Shaping a minibinder against a thioredoxin-related protein

The starting design is a helical minibinder of 93 residues, resting its first and fourth helices against a thioredoxin-related protein from Marinobacterium. All structures here are computed, and every effect on binding reflects a prediction model's assessment of the interface rather than a measurement.

Target sequence: MRLLAALLLLFSAHLQATEKLPWFIGFEALKSNDTPPKVLVLLFSQPDCHYCDQVRTDFLLPLQHQQRPELAIRELKIPGSGDVLGPLNERLSADAFARRYAISFFPSVLMLSMQGDALAAPLIGISSPDFYGYYLDQAIEQALAATAQ

Starting binder: QQYSSRQSDVFNKILQYLFKNIFNKKKELTEEDYEDFYDFLEEEGIEEDVDFLLSEDFLEYFAKVLKQYFGDNGEKIYALFKRAAERLRRAKQ

Co-folded model of the target and the binder:
Amino acid sequence: MRLLAALLLLFSAHLQATEKLPWFIGFEALKSNDTPPKVLVLLFSQPDCHYCDQVRTDFLLPLQHQQRPELAIRELKIPGSGDVLGPLNERLSADAFARRYAISFFPSVLMLSMQGDALAAPLIGISSPDFYGYYLDQAIEQALAATAQ
Amino acid sequence: QQYSSRQSDVFNKILQYLFKNIFNKKKELTEEDYEDFYDFLEEEGIEEDVDFLLSEDFLEYFAKVLKQYFGDNGEKIYALFKRAAERLRRAKQ
């Protein structure tokens, strides 16, 4: 009985361990670090979005776990997230922020500078796992190169 | 709203090409830029997707994306894209 109870406790702990990305709340929060990131990798997502969960779990959380200080990995859920501060500290709803960047499909991933400028092509929707990782890596490389200039 | 996996693949390929080869140019788009883009579409086998790429819903959204991410070149890139996609559709038939 104790072995079965221990297995049930381990199973319950696994069901509770759903990892999330930090919410995007604005550019000032990113710039206030001692060593600010150079590139924001921003996931635009929706509630009950399987492909959004796939992008988060299969691509963005592994990237976050690499702890690359030049990157900030954040999520903005639409609807769901609260207001954000734009690059000039202007207050925007999450929906207004997404519209500013022409985000109408979910998931979408965007690479932004700390000034709110797009540094690479947006990734719109999800391709197959083999291609999506390649496109994400290319977009991040392009974004980092743009910040070096 | 979602695209299929193939549709997203095609869209992301096109955007990646445009950012790599067009966005870095500050000058006017040339006939060489057009022919290179057309060759890219052929090489990637995108002629199978031309009905999607020329659909009203895709073109409307693509125009918004181009305006947002390519600035003053957005309208010129849109014209180049439509010209190449229409040529592909004619060649497919």

The binder's first helix follows a mostly nonpolar stretch of the target from Ala120 to Ser128 and also touches the target's Phe131 and Tyr135. From the fourth helix, Tyr61, Gln68 and Tyr69 hydrogen-bond to the target backbone at Ala102, Arg100 and Tyr101, respectively. Each step mutates the binder and compares the result with the parent sequence, the best design so far.

Q: What happens on mutating the loop residue Phe23 to Tyr?

A: Predicted affinity is essentially unchanged. Neither ring makes steady contact with the target, so the added hydroxyl has no lasting partner there. The parent sequence stays.

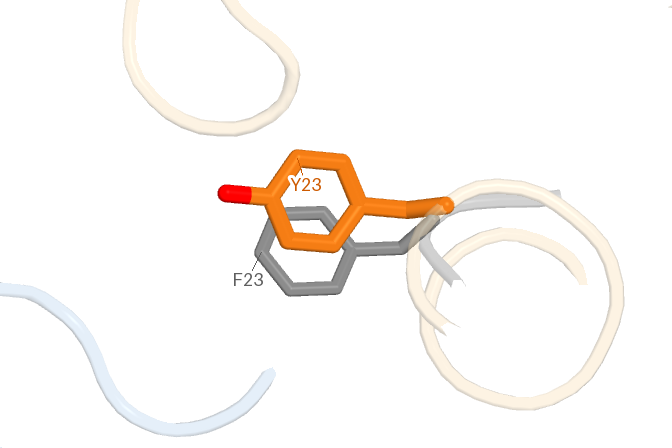
Phe23 to Tyr, with the old side chain gray and the new one orange; target residues, blue in these close-ups, are too distant to be drawn here. Throughout, dashed lines are the polar contacts of just the one model drawn; the text counts only contacts that most of the models share.

Q: What about Gln68 to Thr, in the fourth helix?

A: This is predicted to stabilize the complex, and Thr68 enters the parent sequence. The shorter side chain gives up the hydrogen bond to the target's Arg100 backbone but still rests on Tyr101 and Ala102. Elsewhere, binder Asp9 gains a hydrogen bond to target Ser127. A compact residue may fit this spot better, though the contacts do not fully explain the gain.

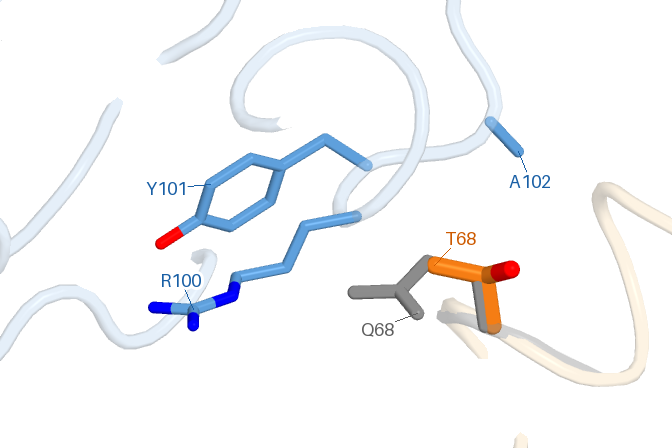
Gln68 to Thr beside target Arg100, Tyr101 and Ala102.

Q: How do Ser5 to Pro, in the first helix, and Asn24 to Lys, in a loop, fare together?

A: Predicted affinity holds steady, so neither is kept. Proline cannot repeat serine's hydrogen bond to the target's Ser128 backbone and only grazes that loop. Binder Asp9 switches its hydrogen bond from target Ser127 to Tyr135, while position 24 has no steady contact either way.

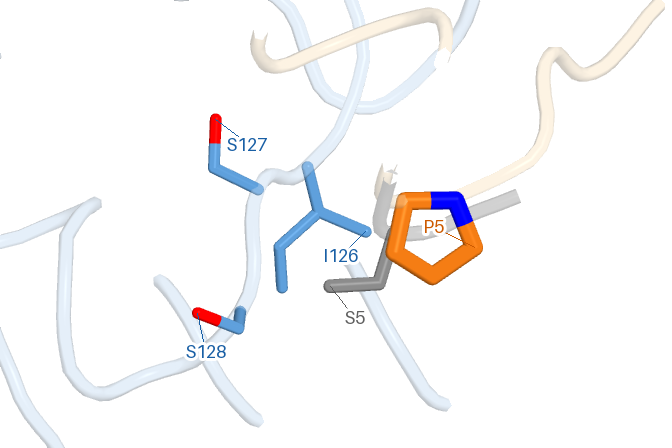
Ser5 to Pro near target Ile126, Ser127 and Ser128.

Q: What does a charge reversal in the fourth helix, Lys64 to Glu, do?

A: It leaves predicted stability about the same and is not retained. Glutamate sits against the target's Ala102, which lysine only brushes. With an uncharged neighbor, the sign of the charge seems to matter little.

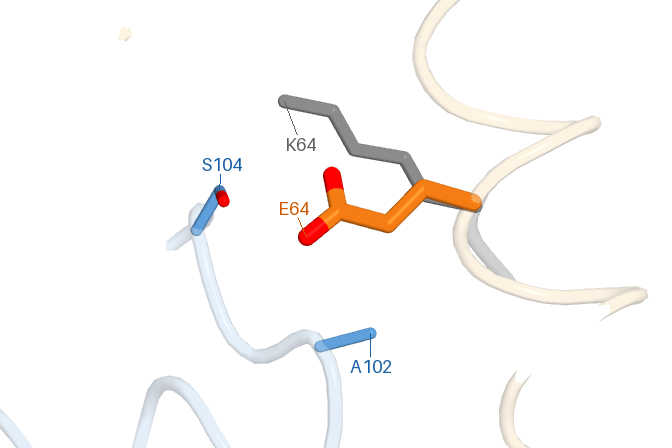
Lys64 to Glu near target Ala102 and Ser104.

Q: What follows from Gln2 to Phe, Phe19 to Val and Thr68 to Trp?

A: Predicted affinity decreases sharply, and the trio is discarded. The binder adopts a different pose. Phe2, in the opening loop, lands on a target patch including Ile78, Ala98 and Phe106. Position 19 moves from the target's Ala120, Ala121 and Gln142 to Ser127, and position 68 from Tyr101 and Ala102 to Ala121 and Pro122. No single mutation can be blamed for the rearrangement.

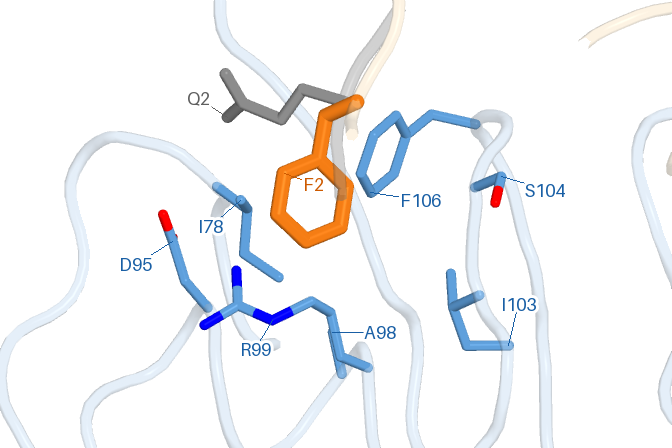
Gln2 to Phe, with the parent overlaid on the variant's pose, near target Ile78, Asp95, Ala98, Arg99 and Phe106.

Q: How does Phe23 to Tyr behave with Thr68 in place?

A: Predicted affinity hardly moves, and the parent sequence stands. Position 23 still lacks a steady partner. Binder Ser8 loses its hydrogen bond to the target's Ile126 backbone at little apparent cost.

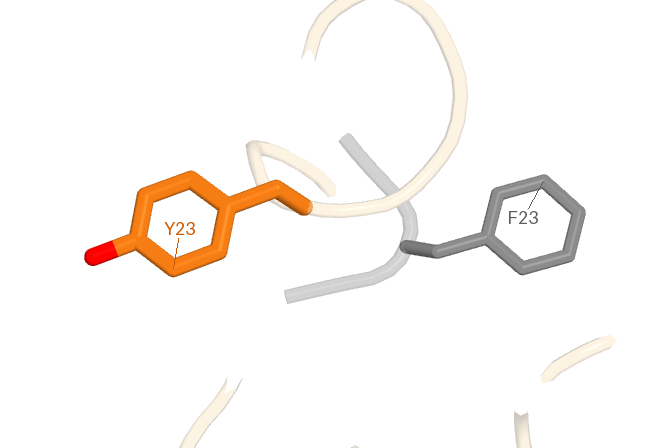
Phe23 to Tyr, with no target residue close enough to draw.

Q: What comes of Asn12 to Gln, in the first helix, with Tyr61 to Phe, in the fourth?

A: The pair is predicted to destabilize the complex and is dropped. The longer Gln12 keeps asparagine's hydrogen bond to the target's Ile124 backbone and adds one to Pro122. Phe61, lacking a hydroxyl, loses the bond to target Ala102 and the contact with Ser104. Binder Ser8, Asp9 and Phe19 also shed contacts. Either mutation could be responsible.

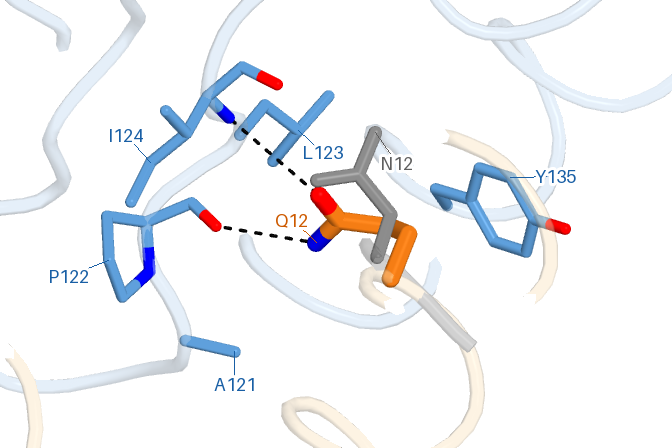
Asn12 to Gln among target Ala121, Pro122, Leu123, Ile124 and Tyr135.

Q: And Leu15 to Tyr, in the first helix, with Tyr69 to Gln, in the fourth?

A: Predicted affinity decreases steeply, and the variant is rejected. It cannot be placed reliably on the target, so its contacts are unknown. In the parent, Tyr69 lies against target Tyr101, Leu110, Ala118 and Pro122, while Leu15 only skims the surface. Removing the former's ring or enlarging the latter could disrupt the fit.

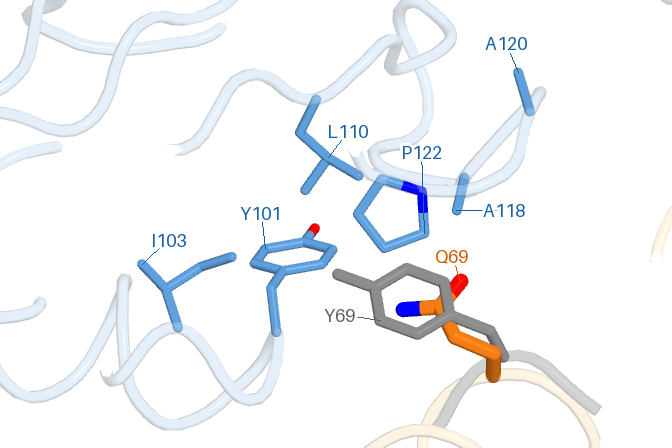
Tyr69 to Gln, overlaid on the parent's pose, near target Tyr101, Leu110, Ala118 and Pro122.

Q: What is the effect of Ser8 to Phe, Asn24 to Lys and Ala79 to Glu?

A: Predicted affinity increases, and all three join the parent sequence. In the first helix, Phe8 gives up serine's hydrogen bond to the target's Ile126 backbone, keeps touching Gly125 and Ile126, and reaches Phe105 and Ile124. Covering this nonpolar patch is a plausible benefit, since positions 24 and 79 make no steady target contact, but this step does not isolate it.

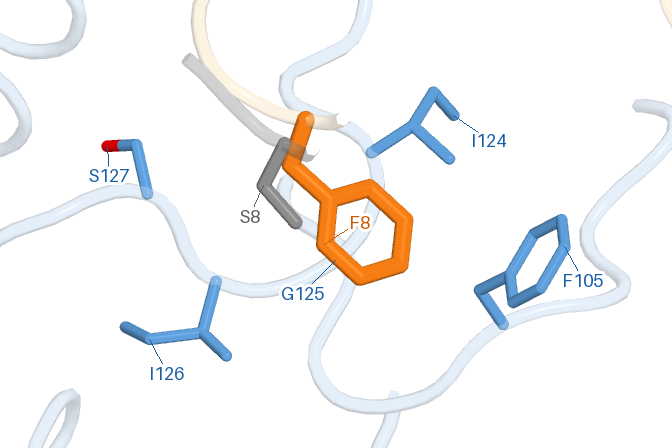
Ser8 to Phe beside target Phe105 and Ile124 through Ser127.

Q: How does the design respond to Tyr3 to Phe and Phe19 to Leu?

A: A large destabilization is predicted, so both are set aside. Loop position 3 still lies on target Phe105. Leu19 keeps the target's Ala120 and Ala121 but trades Pro122 for Gln142. A flat ring may cover these small residues better, yet such modest contact changes hardly account for the drop.

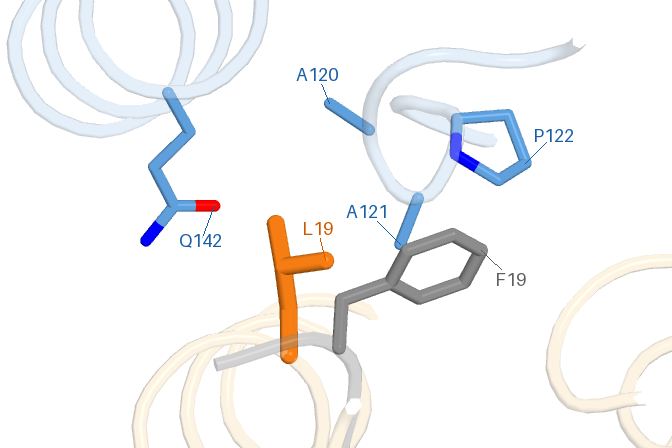
Phe19 to Leu near target Ala120, Ala121, Pro122 and Gln142.

Q: What if Phe8 to Ser, Lys24 to Asn and Thr68 to Gln restore the starting residues?

A: Predicted affinity decreases greatly, and the parent sequence is retained. Ser8 and Gln68 recover their hydrogen bonds to the target backbone, and Asn24 grazes target Gln142, but position 8 loses the target's Phe105 and Ile124. The recovered bonds apparently cannot make up for what is removed.

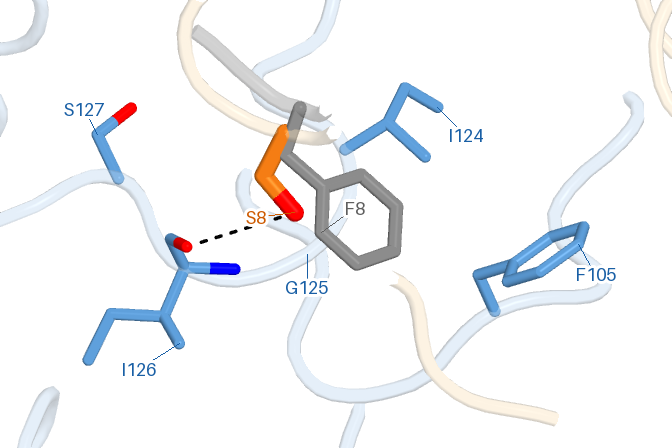
Phe8 to Ser beside target Phe105 and Ile124 through Ser127.

Q: Where do Tyr3 to Arg, Phe8 to Val and Gln16 to His lead?

A: Predicted affinity stays level, and none is adopted. Arg3 still contacts target Phe105. Val8 leaves the target's Phe105 and Ile124 but lies along Gly125 to Ser127. His16 loses glutamine's backbone hydrogen bond to target Tyr135 while touching that residue and Gln138. Binder Asn12 and Lys13 gain contact with target Phe131. In this company, a smaller nonpolar residue can serve at position 8.

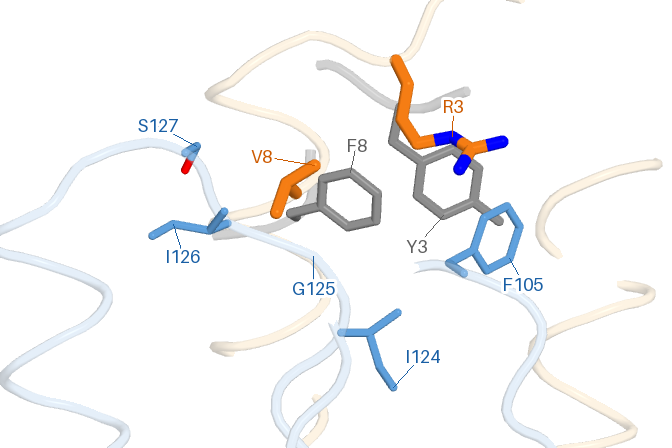
Phe8 to Val and Tyr3 to Arg near target Phe105 and Ile124 through Ser127.

Q: What about Gln1 to Ile, at the chain's start, with Val65 to Trp, in the fourth helix?

A: These are predicted to destabilize the complex strongly and are not kept. Position 1 loses its faint contact with target Phe105. Trp65 reaches target Pro122, whereas valine only brushes Ala102, and binder Lys64 comes off that alanine. The bulky indole may push the helix out of place, though it is not tested alone.

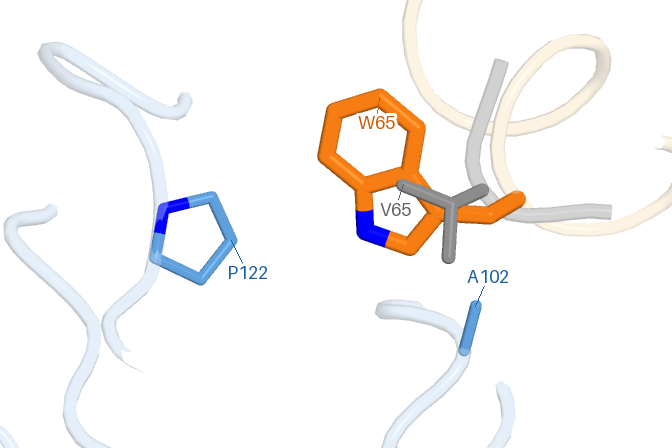
Val65 to Trp near target Ala102 and Pro122.

Q: What does Ser5 to Pro do by itself?

A: It is predicted to be neutral, leaving the parent sequence as it is. The hydrogen bond to the target's Ser128 backbone gives way to a glancing contact, which suggests that the bond is dispensable.

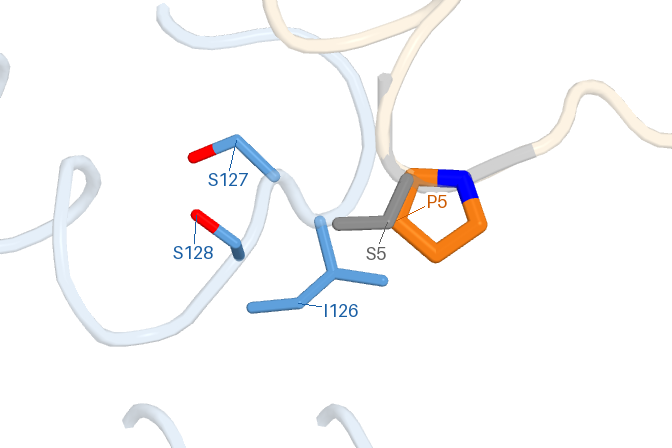
Ser5 to Pro beside target Ile126, Ser127 and Ser128.

Q: How do Tyr61 to Ile and Tyr69 to Leu affect the fourth helix?

A: Predicted affinity decreases, and the tyrosines stay. Both of their hydrogen bonds to the target backbone vanish. Ile61 touches only target Phe105 and Leu69 only Pro122, while binder Lys64 and Thr68 lose target Ala102. Shorter aliphatic side chains seem unable to hold this helix as closely.

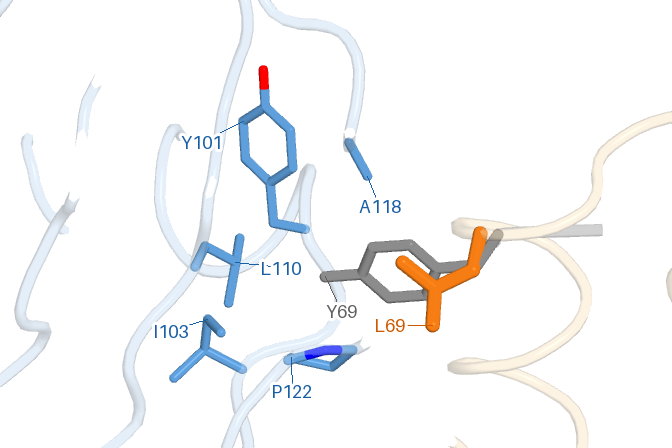
Tyr69 to Leu near target Tyr101, Leu110, Ala118 and Pro122.

Q: What results from Phe19 to Tyr with Tyr61 to Phe?

A: The complex is predicted to be much less stable, and both are discarded. Tyr19 gains a hydrogen bond to the target's Ala118 backbone and touches Leu119 and Gln142, but leaves Pro122. Phe61 again loses the target's Ala102 and Ser104. Every variant lacking Tyr61 does worse, which points to its hydroxyl, although each carries another mutation.

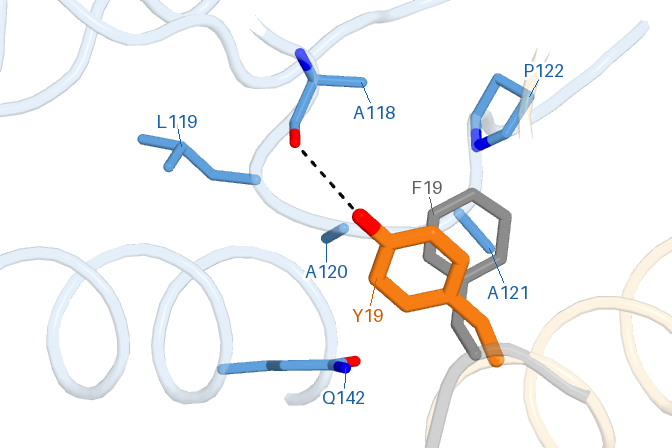
Phe19 to Tyr beside target Ala118 through Pro122 and Gln142.

Q: What happens with Phe8 to Asn alone?

A: Predicted affinity decreases, so Phe8 remains. Like serine, asparagine hydrogen-bonds to the target's Ile126 backbone but misses Phe105 and Ile124. New contacts from binder Gln1 and Gln2 do not compensate. This single mutation supports a preference for nonpolar character at position 8.

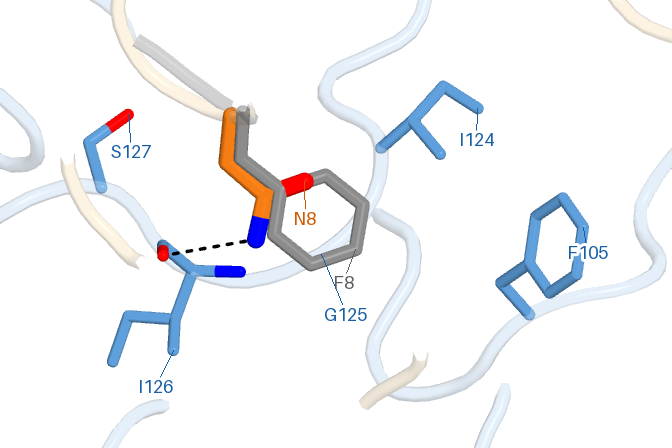
Phe8 to Asn beside target Phe105 and Ile124 through Ser127.

Q: What do Ser5 to Pro and Phe23 to Tyr do in combination?

A: Together they are predicted to stabilize the complex, and both are carried forward. Pro5 again forgoes the hydrogen bond to target Ser128. Phe23 grazes target Ala118 in this parent, and Tyr23 now settles against it and hydrogen-bonds to its backbone. That bond may explain the gain, but Tyr23 alone is neutral in earlier parents and untested in this one, so the credit belongs to the pair.

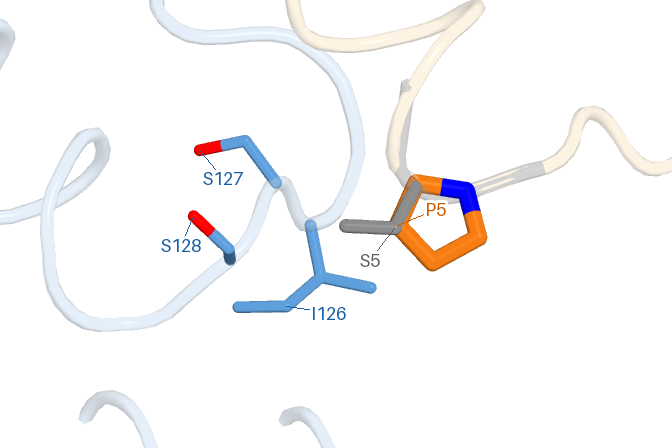
Ser5 to Pro near target Ile126, Ser127 and Ser128.

This variant is the best overall, with a confidently modelled interface and much higher predicted affinity than the start. It carries Ser5 to Pro, Ser8 to Phe, Phe23 to Tyr, Asn24 to Lys, Gln68 to Thr and Ala79 to Glu.

Final binder: QQYSPRQFDVFNKILQYLFKNIYKKKKELTEEDYEDFYDFLEEEGIEEDVDFLLSEDFLEYFAKVLKTYFGDNGEKIYELFKRAAERLRRAKQ

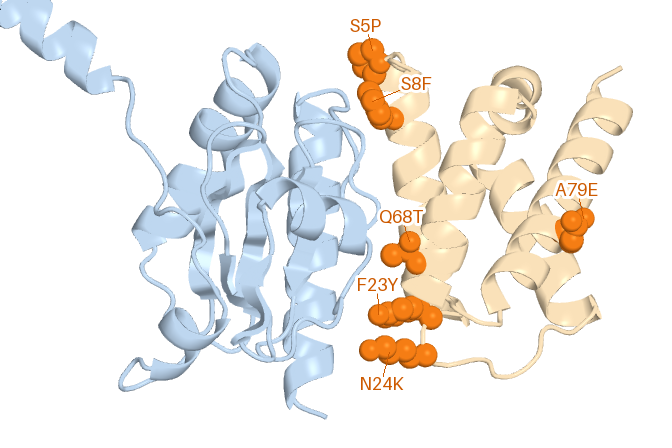
The final complex, with the target pale blue, the binder pale orange and side chains that differ from the start as orange spheres.

The predictions favor a first helix that covers the target's nonpolar stretch. Binder position 8 wants a nonpolar side chain, with phenylalanine spanning target Phe105 and Ile124 to Ile126. Binder Phe11 rests on target Ile124, Asn12 bonds to that residue's backbone, and Asp9, Lys13 and Gln16 gather around target Tyr135. Binder Phe19 covers target Ala120 to Pro122, and Tyr23, in the company of Pro5, extends the interface to target Ala118.

On the fourth helix, the predictions favor tyrosines at 61 and 69, which combine ring packing with hydrogen bonds to the target's Ala102 and Tyr101 backbone, and a compact threonine at 68. They argue against small polar residues at 8 and, less firmly because these mutations come in groups, against replacing Phe19 or either of these tyrosines, or placing tryptophan at 65 or 68. An added hydrogen bond does not by itself raise predicted affinity, especially when it costs nonpolar contact.